Mutating a minibinder against a Mycobacteriaceae SRPBCC family protein

The target was an SRPBCC family protein from Mycobacteriaceae.

Target sequence: MATELRYDRWFLPLSVPLGLGPKHSVVRVQDGTLSVKFGWGFDAAIPVSSITDAKPSSERVLSWGAHGFRGRWLVNGSSKGIVEMTINPPARARVMGMPTKLKQLYVSVTDPDALIKAVTAKA

Starting binder sequence: SPDSEAVEELANWQARFLGGRYKSKRSALRMIRYLRRKVRRVKHREFRRGALRALSIMEGMARAR

Predicted structure:
């Protein structure tokens, strides 16, 4: 399964000079791993087996880019299509190249239902 | 850690700045100056280089209004 980070039209030209644009961004589930890359700003490879919950988020977003605190990160180019994922055990991620532990991820994508289905599919 | 703090401060401020959430040009330029000081003390080379570049780009954006 693959989808894209969602980019609001006004955000796209700001994102590209900062190395946060869609050319170097990925949201993909393959071989039991969710890969999320937001240019140079955020990178995570999350075992699907560690995703204990995945659901749409209705929370109002007041920032665009990577935004976080204590293992909880919002990665968005849009305020729409946000999927909230709980991750236990914490996964390894990088924020601007710096290693961090990831406990919860909010990500804005073009197909949130497909992402939720792909990370919650069970036998 | 002091390095994790610098990453979080820069990432969070950048996200607010790109979303238009800053009080004034002067305030944004002051914040960029502060963040440069914090970033320069971080030993992690990839972060330091990328962060300083991003701050320079955002400084240009702030000056252009």
């Amino acid at each position: 399964m693959a989808t894209e980070l969602r980019y609001d039209r006004w955000f796209l030209p700001l994102s590209v000079p900062l190395g946060l644009g869609p050319k170097h961004s990925v949201v993909r589930v393959q071989d039991g791993t969710l890969s999320v890359k937001f240019g140079w700003g955020f990178d995570a490879a999350i075992p699907v087996s560690s995703i204990t919950d995945a659901k749409p988020s209705s929370e109002r977003v007041l920032s665009w880019g990577a935004h976080g605190f204590r293992g909880r990160w919002l990665v968005n180019g849009s305020s729409k299509g946000i999927v909230e994922m709980t991750i236990n055990p914490p996964a390894r991620a990088r924020v601007m190249g710096m290693p961090t532990k990831l406990k919860q991820l909010y990500v804005s994508v073009t197909d949130p239902d497909a992402l939720i289905k792909a990370v919650t599919a069970k036998a | 850690s002091p390095d994790s703090e610098a990453v979080e401060e820069l990432a969070n401020w950048q996200a607010r700045f790109l979303g238009g959430r800053y009080k004034s040009k002067r305030s944004a330029l002051r914040m960029i100056r502060y963040l440069r000081r914090k970033v320069r003390r971080v030993k992690h080379r990839e972060f330091r280089r990328g962060a300083l570049r991003a701050l320079s780009i955002m400084e240009g954006m702030a000056r252009a209004r």

All structures were predicted, and every statement about binding was inferred from them rather than measured.

The first variant carried G50R in the binder's third helix, where glycine had only grazed target W40. Provided G50R was present, the binder's hold was predicted to tighten, and this variant became the running best. The arginine packed against W40, probably by laying its long side chain on the ring. Binder F47 also shifted from target M98 to W40, while binder D3 left M98 and R21 lost a hydrogen bond.

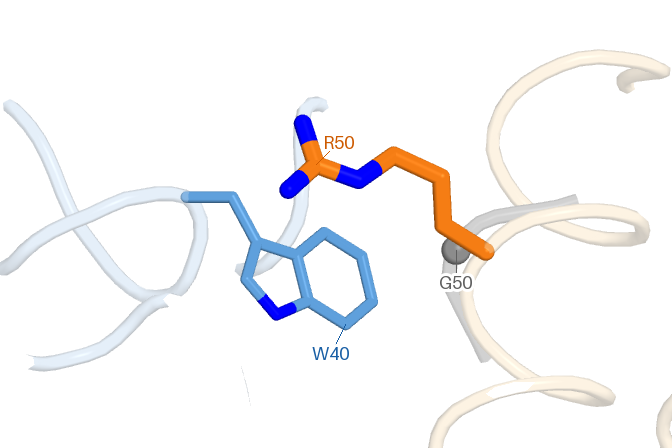
G50R is shown beside target W40, with the old side chain gray, the new one orange and the target blue. Only one of the repeated predictions is pictured each time, with dashes for its possible hydrogen bonds; the discussion ignores those that don't recur across predictions.

Q14M altered a first-helix glutamine that lightly touched target L18, L20, W64 and M96. It seemed that the mutation left predicted affinity about where it was, so it was not kept. Methionine packed against target L18, and binder A54 gained contact with target W40 as F47 lost it, perhaps an even exchange.

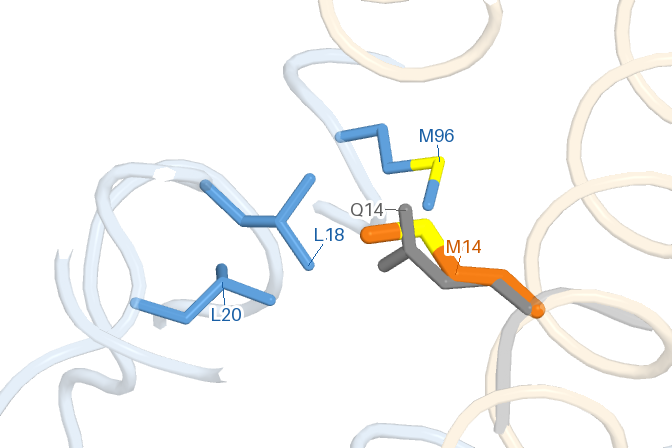
Q14M is shown with target L18, L20 and M96.

Q14H placed histidine at the same loosely packed position. If the binder took on Q14H, its engagement was expected to be greatly impaired. Histidine met target A66 and M96, while binder F47 moved from target W40 to M98. A rigid ring may have fitted less easily here than flexible glutamine or methionine.

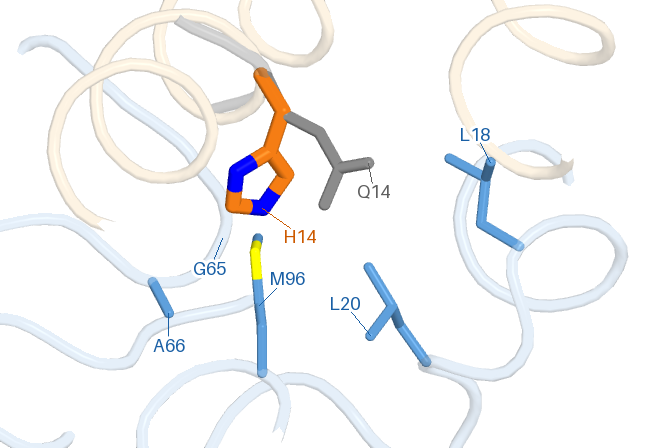
Q14H is shown with target L18, L20, G65, A66 and M96.

Q14W replaced that glutamine with tryptophan. With this mutation present, the modelled hold loosened sharply, and Q14 stayed. The ring reached target L18, L20, W40 and M96, but binder A15 lost target G65 and binder M58 lost target L18. As with histidine, accommodating a ring appeared to disturb packing elsewhere.

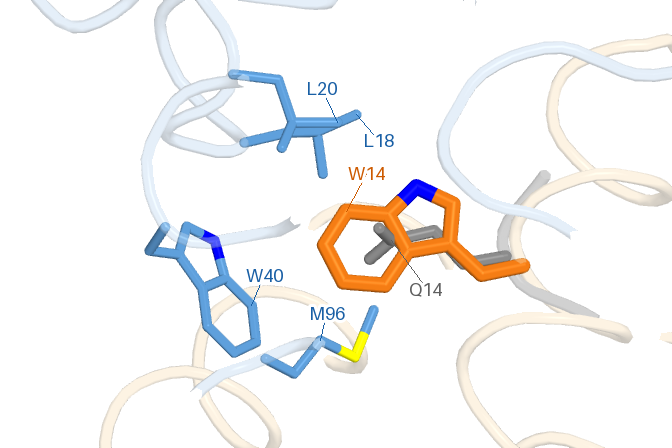
Q14W is shown with target L18, L20, W40 and M96.

R21M changed a binder loop arginine that rested against target L62. The mutation appeared to leave predicted affinity higher, and it joined G50R in the running best. Methionine only brushed L62, so the contacts did not explain the gain.

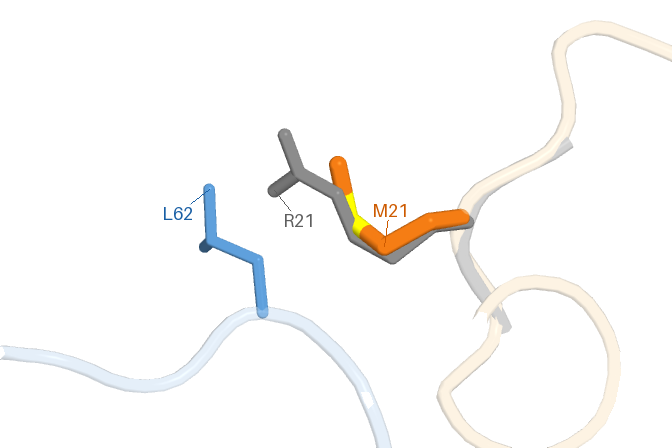
R21M is shown beside target L62.

N12S+R16A shortened two first-helix residues. N12 had packed against target H67 and hydrogen-bonded to the G68 backbone, while R16 had skimmed target L62, S63 and H67. With the pair, engagement was predicted to be greatly impaired. Serine kept the asparagine's contacts, and alanine grazed only S63. These small differences neither explained the loss nor showed which mutation caused it.

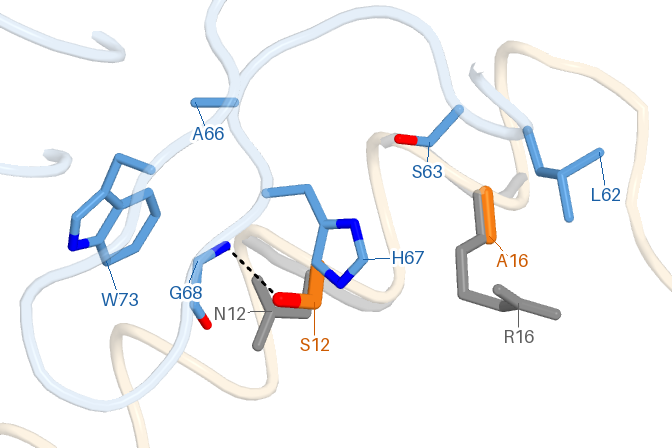
N12S+R16A is shown with target L62, S63, A66, H67, G68 and W73.

R50K exchanged the arginine lying against target W40 for lysine. Provided lysine was present, the hold was expected to stay about the same, and R50 was retained. Lysine also packed against W40, suggesting that either long, positively charged side chain could serve.

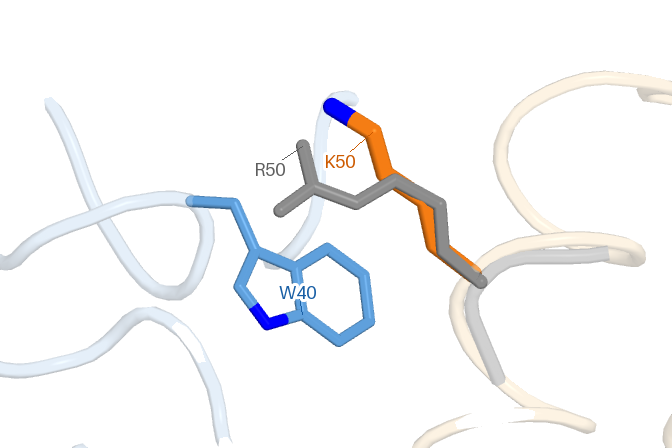
R50K is shown beside target W40.

R50Y+A54Y put two tyrosines in the third helix, where R50 lay on target W40 and A54 just reached target L18 and W40. The pair seemed to leave predicted affinity far lower. No reliable binding pose emerged, so new contacts could not be assigned. Two rings a helical turn apart may have crowded W40.

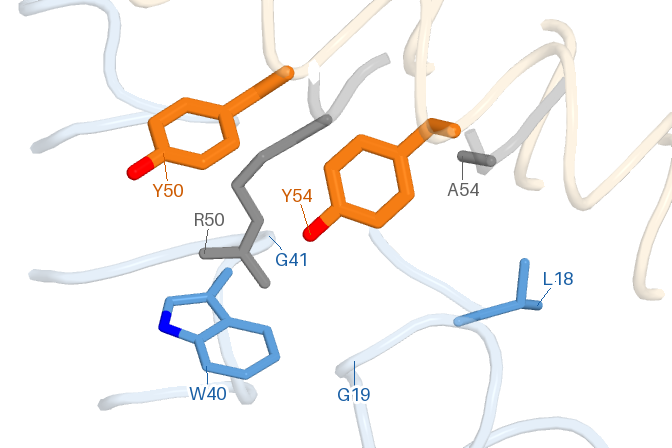
R50Y+A54Y is shown with target L18, G19, W40 and G41.

V7Y+A11W enlarged two first-helix residues, of which V7 had contacted target V95 and M98, and A11 target W73 and M96. If the binder took on both, its engagement was expected to suffer severely. The arrangement of the complex was uncertain, possibly because the added bulk kept the helix from settling onto the target's strands.

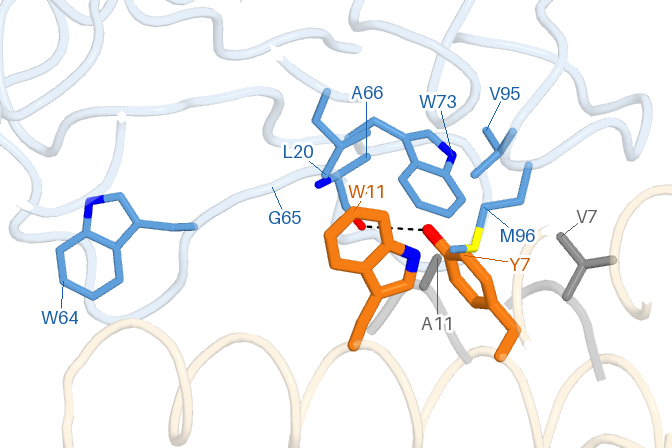
V7Y+A11W is shown with target L20, W64, G65, A66, W73, V95 and M96.

A11I+M61G put a branched residue at that same alanine and removed a third-helix side chain that lay on target L14 and L18. With both present, the predicted hold loosened greatly, and the binder could not be placed with confidence. Crowding at position 11, lost nonpolar packing at 61 or glycine's weak preference for helices could each have contributed.

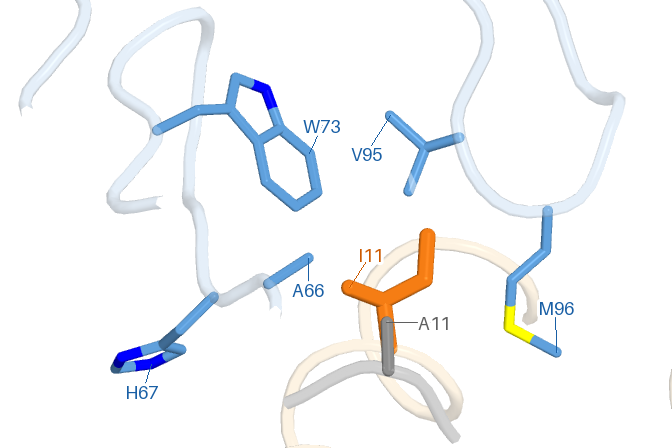
A11I is shown with target A66, H67, W73, V95 and M96.

A15W replaced a first-helix alanine that sat against target G65 and shared a backbone-to-backbone hydrogen bond with target W64. It appeared to leave computed affinity far lower, with no dependable pose. Such a bond requires the two main chains to approach closely, which probably left no room for tryptophan.

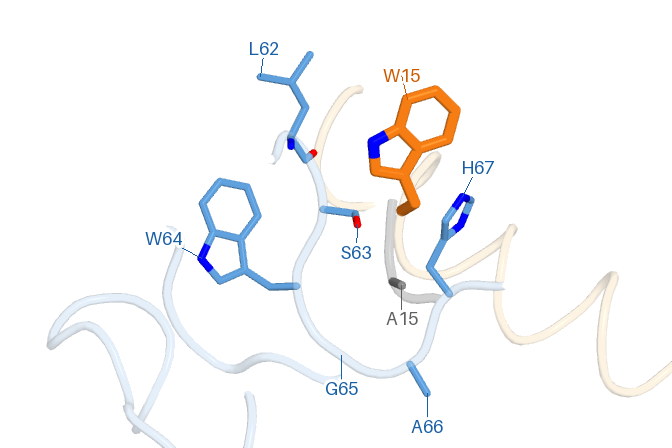
A15W is shown with target L62, S63, W64, G65, A66 and H67.

R16F+A51M changed two residues in marginal contact, R16 with target L62, S63 and H67, and third-helix A51 with target W40. Once the binder took on the pair, its modelled engagement was greatly impaired. Phenylalanine packed against the arginine's former neighbours, and methionine against target M96. However, binder L10, A15 and M61 lost target M96, G65 and L18, respectively, so the new packing may have displaced more useful contacts.

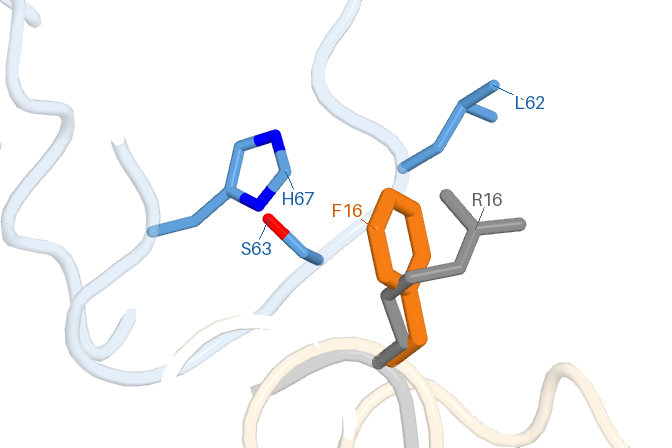
R16F is shown with target L62, S63 and H67.

V7A+M61W shrank the valine against target V95 and M98 and enlarged the methionine against target L14 and L18. Provided both were present, the hold was predicted to tighten, and both entered the running best. W61 covered target P17 as well as L14 and L18, while A7 kept only M98. Binder D3 reached target M98, E8 reached target V95, and S4 hydrogen-bonded to the target P99 backbone. The broad ring plausibly suited the nonpolar patch, and alanine may have let the first helix settle closer, but neither was tested alone.

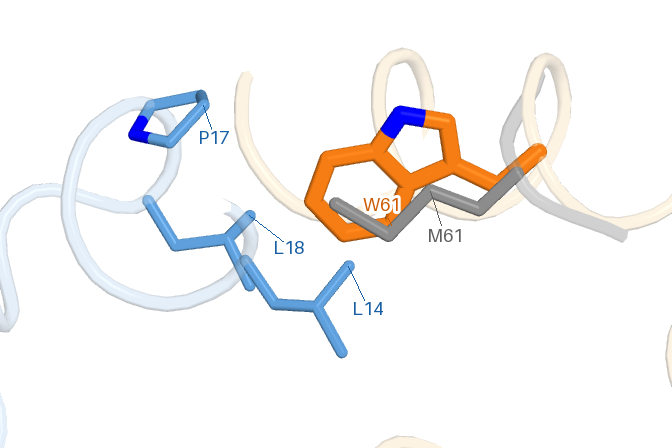
M61W is shown with target L14, P17 and L18.

E8M+A15T altered the first helix. E8 had packed against target W73 and V95 and hydrogen-bonded to T100, while A15, still bonded to target W64, now touched both G65 and H67. The pair seemed to leave predicted affinity much lower. Methionine kept only W73, whereas threonine kept the backbone bond and added packing with target W64 and A66. Hydrogen bonds from binder S4 to target P99 and binder R16 to target H67 disappeared. Either lost polar contacts or crowding could have been responsible.

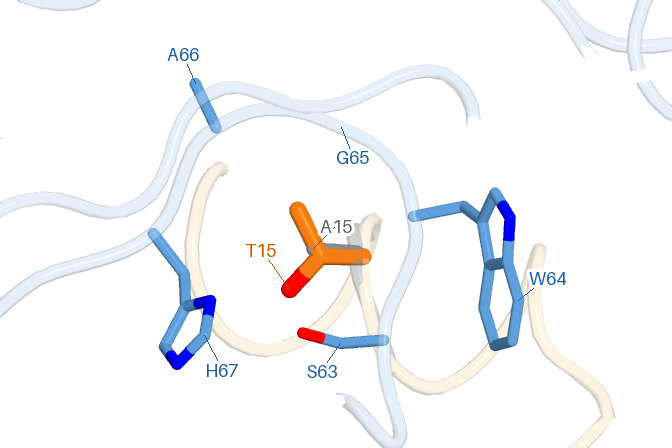
A15T is shown with target S63, W64, G65, A66 and H67.

A15V+F47W changed the same alanine and a third-helix phenylalanine that now lay against target W40, M96 and M98. If the binder took on both, its engagement was expected to be greatly impaired. Tryptophan kept those contacts and hydrogen-bonded to the M96 backbone. Valine touched target S63, G65, A66 and H67, but the W64 backbone bond vanished, as did binder R16's bond to H67. Its branch may have pushed the chains apart, although F47W could have contributed.

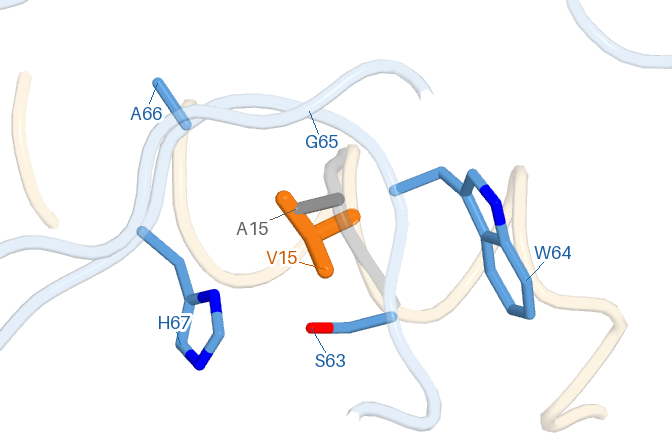
A15V is shown with target S63, W64, G65, A66 and H67.

N12D put an acid in place of the amide that contacted target H67 and the G68 backbone. With N12D present, the predicted hold loosened. Aspartate hydrogen-bonded to H67 instead of G68, and H67 lost its packing with binder A15 and its bond to binder R16. Unlike asparagine, a charged aspartate side chain cannot donate a hydrogen bond, which may explain the rearrangement.

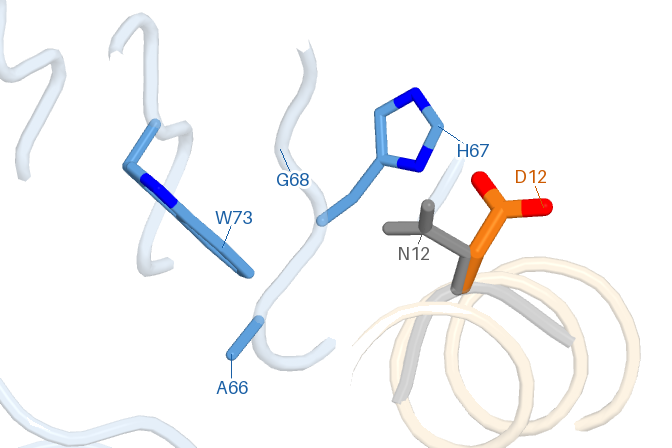
N12D is shown with target A66, H67, G68 and W73.

A15L+M58V enlarged the alanine beside target W64, G65 and H67 and shortened a third-helix methionine resting on target L18. The pair appeared to leave computed affinity far lower, and no trustworthy pose resulted. Crowding at position 15 would fit the other variants there, but the effect of M58V was not separated.

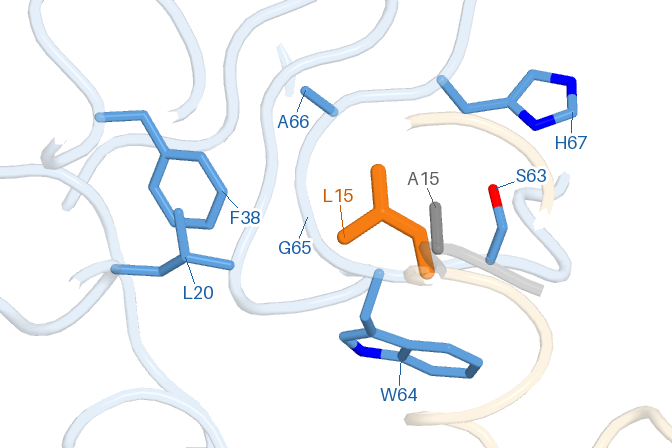
A15L is shown with target L20, F38, S63, W64, G65, A66 and H67.

M58I changed only that methionine against target L18. If the binder took on M58I, its engagement was predicted to be roughly preserved, and the running best stood. Isoleucine kept the contact, suggesting that a nonpolar residue of similar size sufficed.

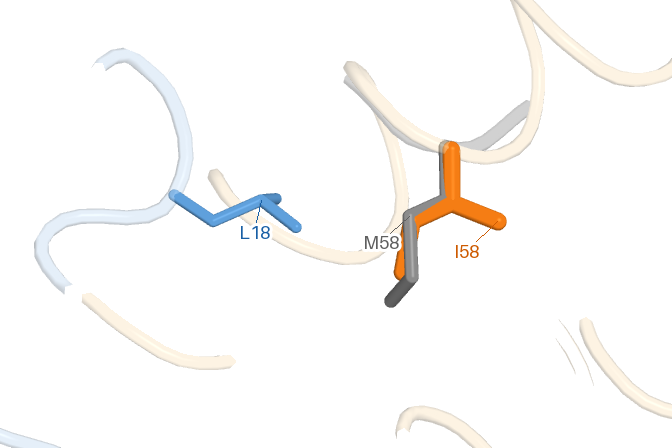
M58I is shown beside target L18.

The best design overall carried V7A+R21M+G50R+M61W. It was predicted to bind far better than the starting binder, with a confidently modelled interface.

Final binder sequence: SPDSEAAEELANWQARFLGGMYKSKRSALRMIRYLRRKVRRVKHREFRRRALRALSIMEGWARAR

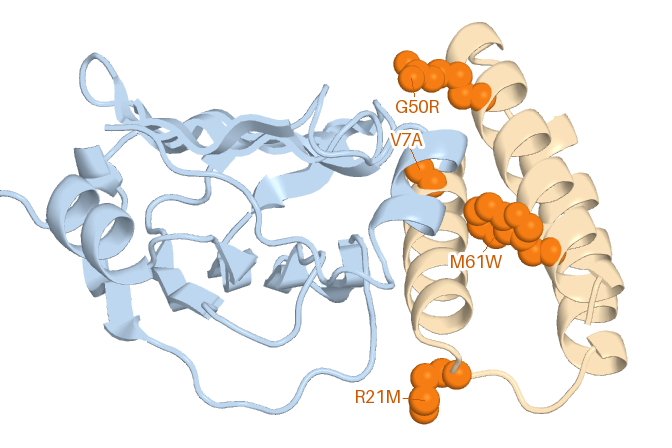
The final complex is shown with the target pale blue, the binder pale orange and the side chains that differ from the start as orange spheres.

For this target, the predictions favored a first helix that lay close to the surface, with alanine at binder positions 7, 11 and 15 and leucines at 10 and 18 for nonpolar packing. Hydrogen bonds joined binder S4, E8, N12, A15 and R16 to target P99, T100, G68, W64 and H67, respectively. In the third helix, they favored F47 against target W40, M96 and M98, and arginine or lysine at 50 against W40. Binder I57, methionine or isoleucine at 58, and W61 covered the target's nonpolar patch of L14, P17 and L18, although W61 and A7 were supported only as a pair. Methionine was preferred to arginine at binder position 21, for reasons that remained unclear.

The predictions disfavored rings at binder position 14, aspartate at 12 and tryptophan at 15. Every other variant that enlarged A11 or A15, replaced R16 or put tyrosines at 50 and 54 also fared poorly, though always with two mutations at once. Added contacts tended to help only when the close fit of the rest of the interface survived.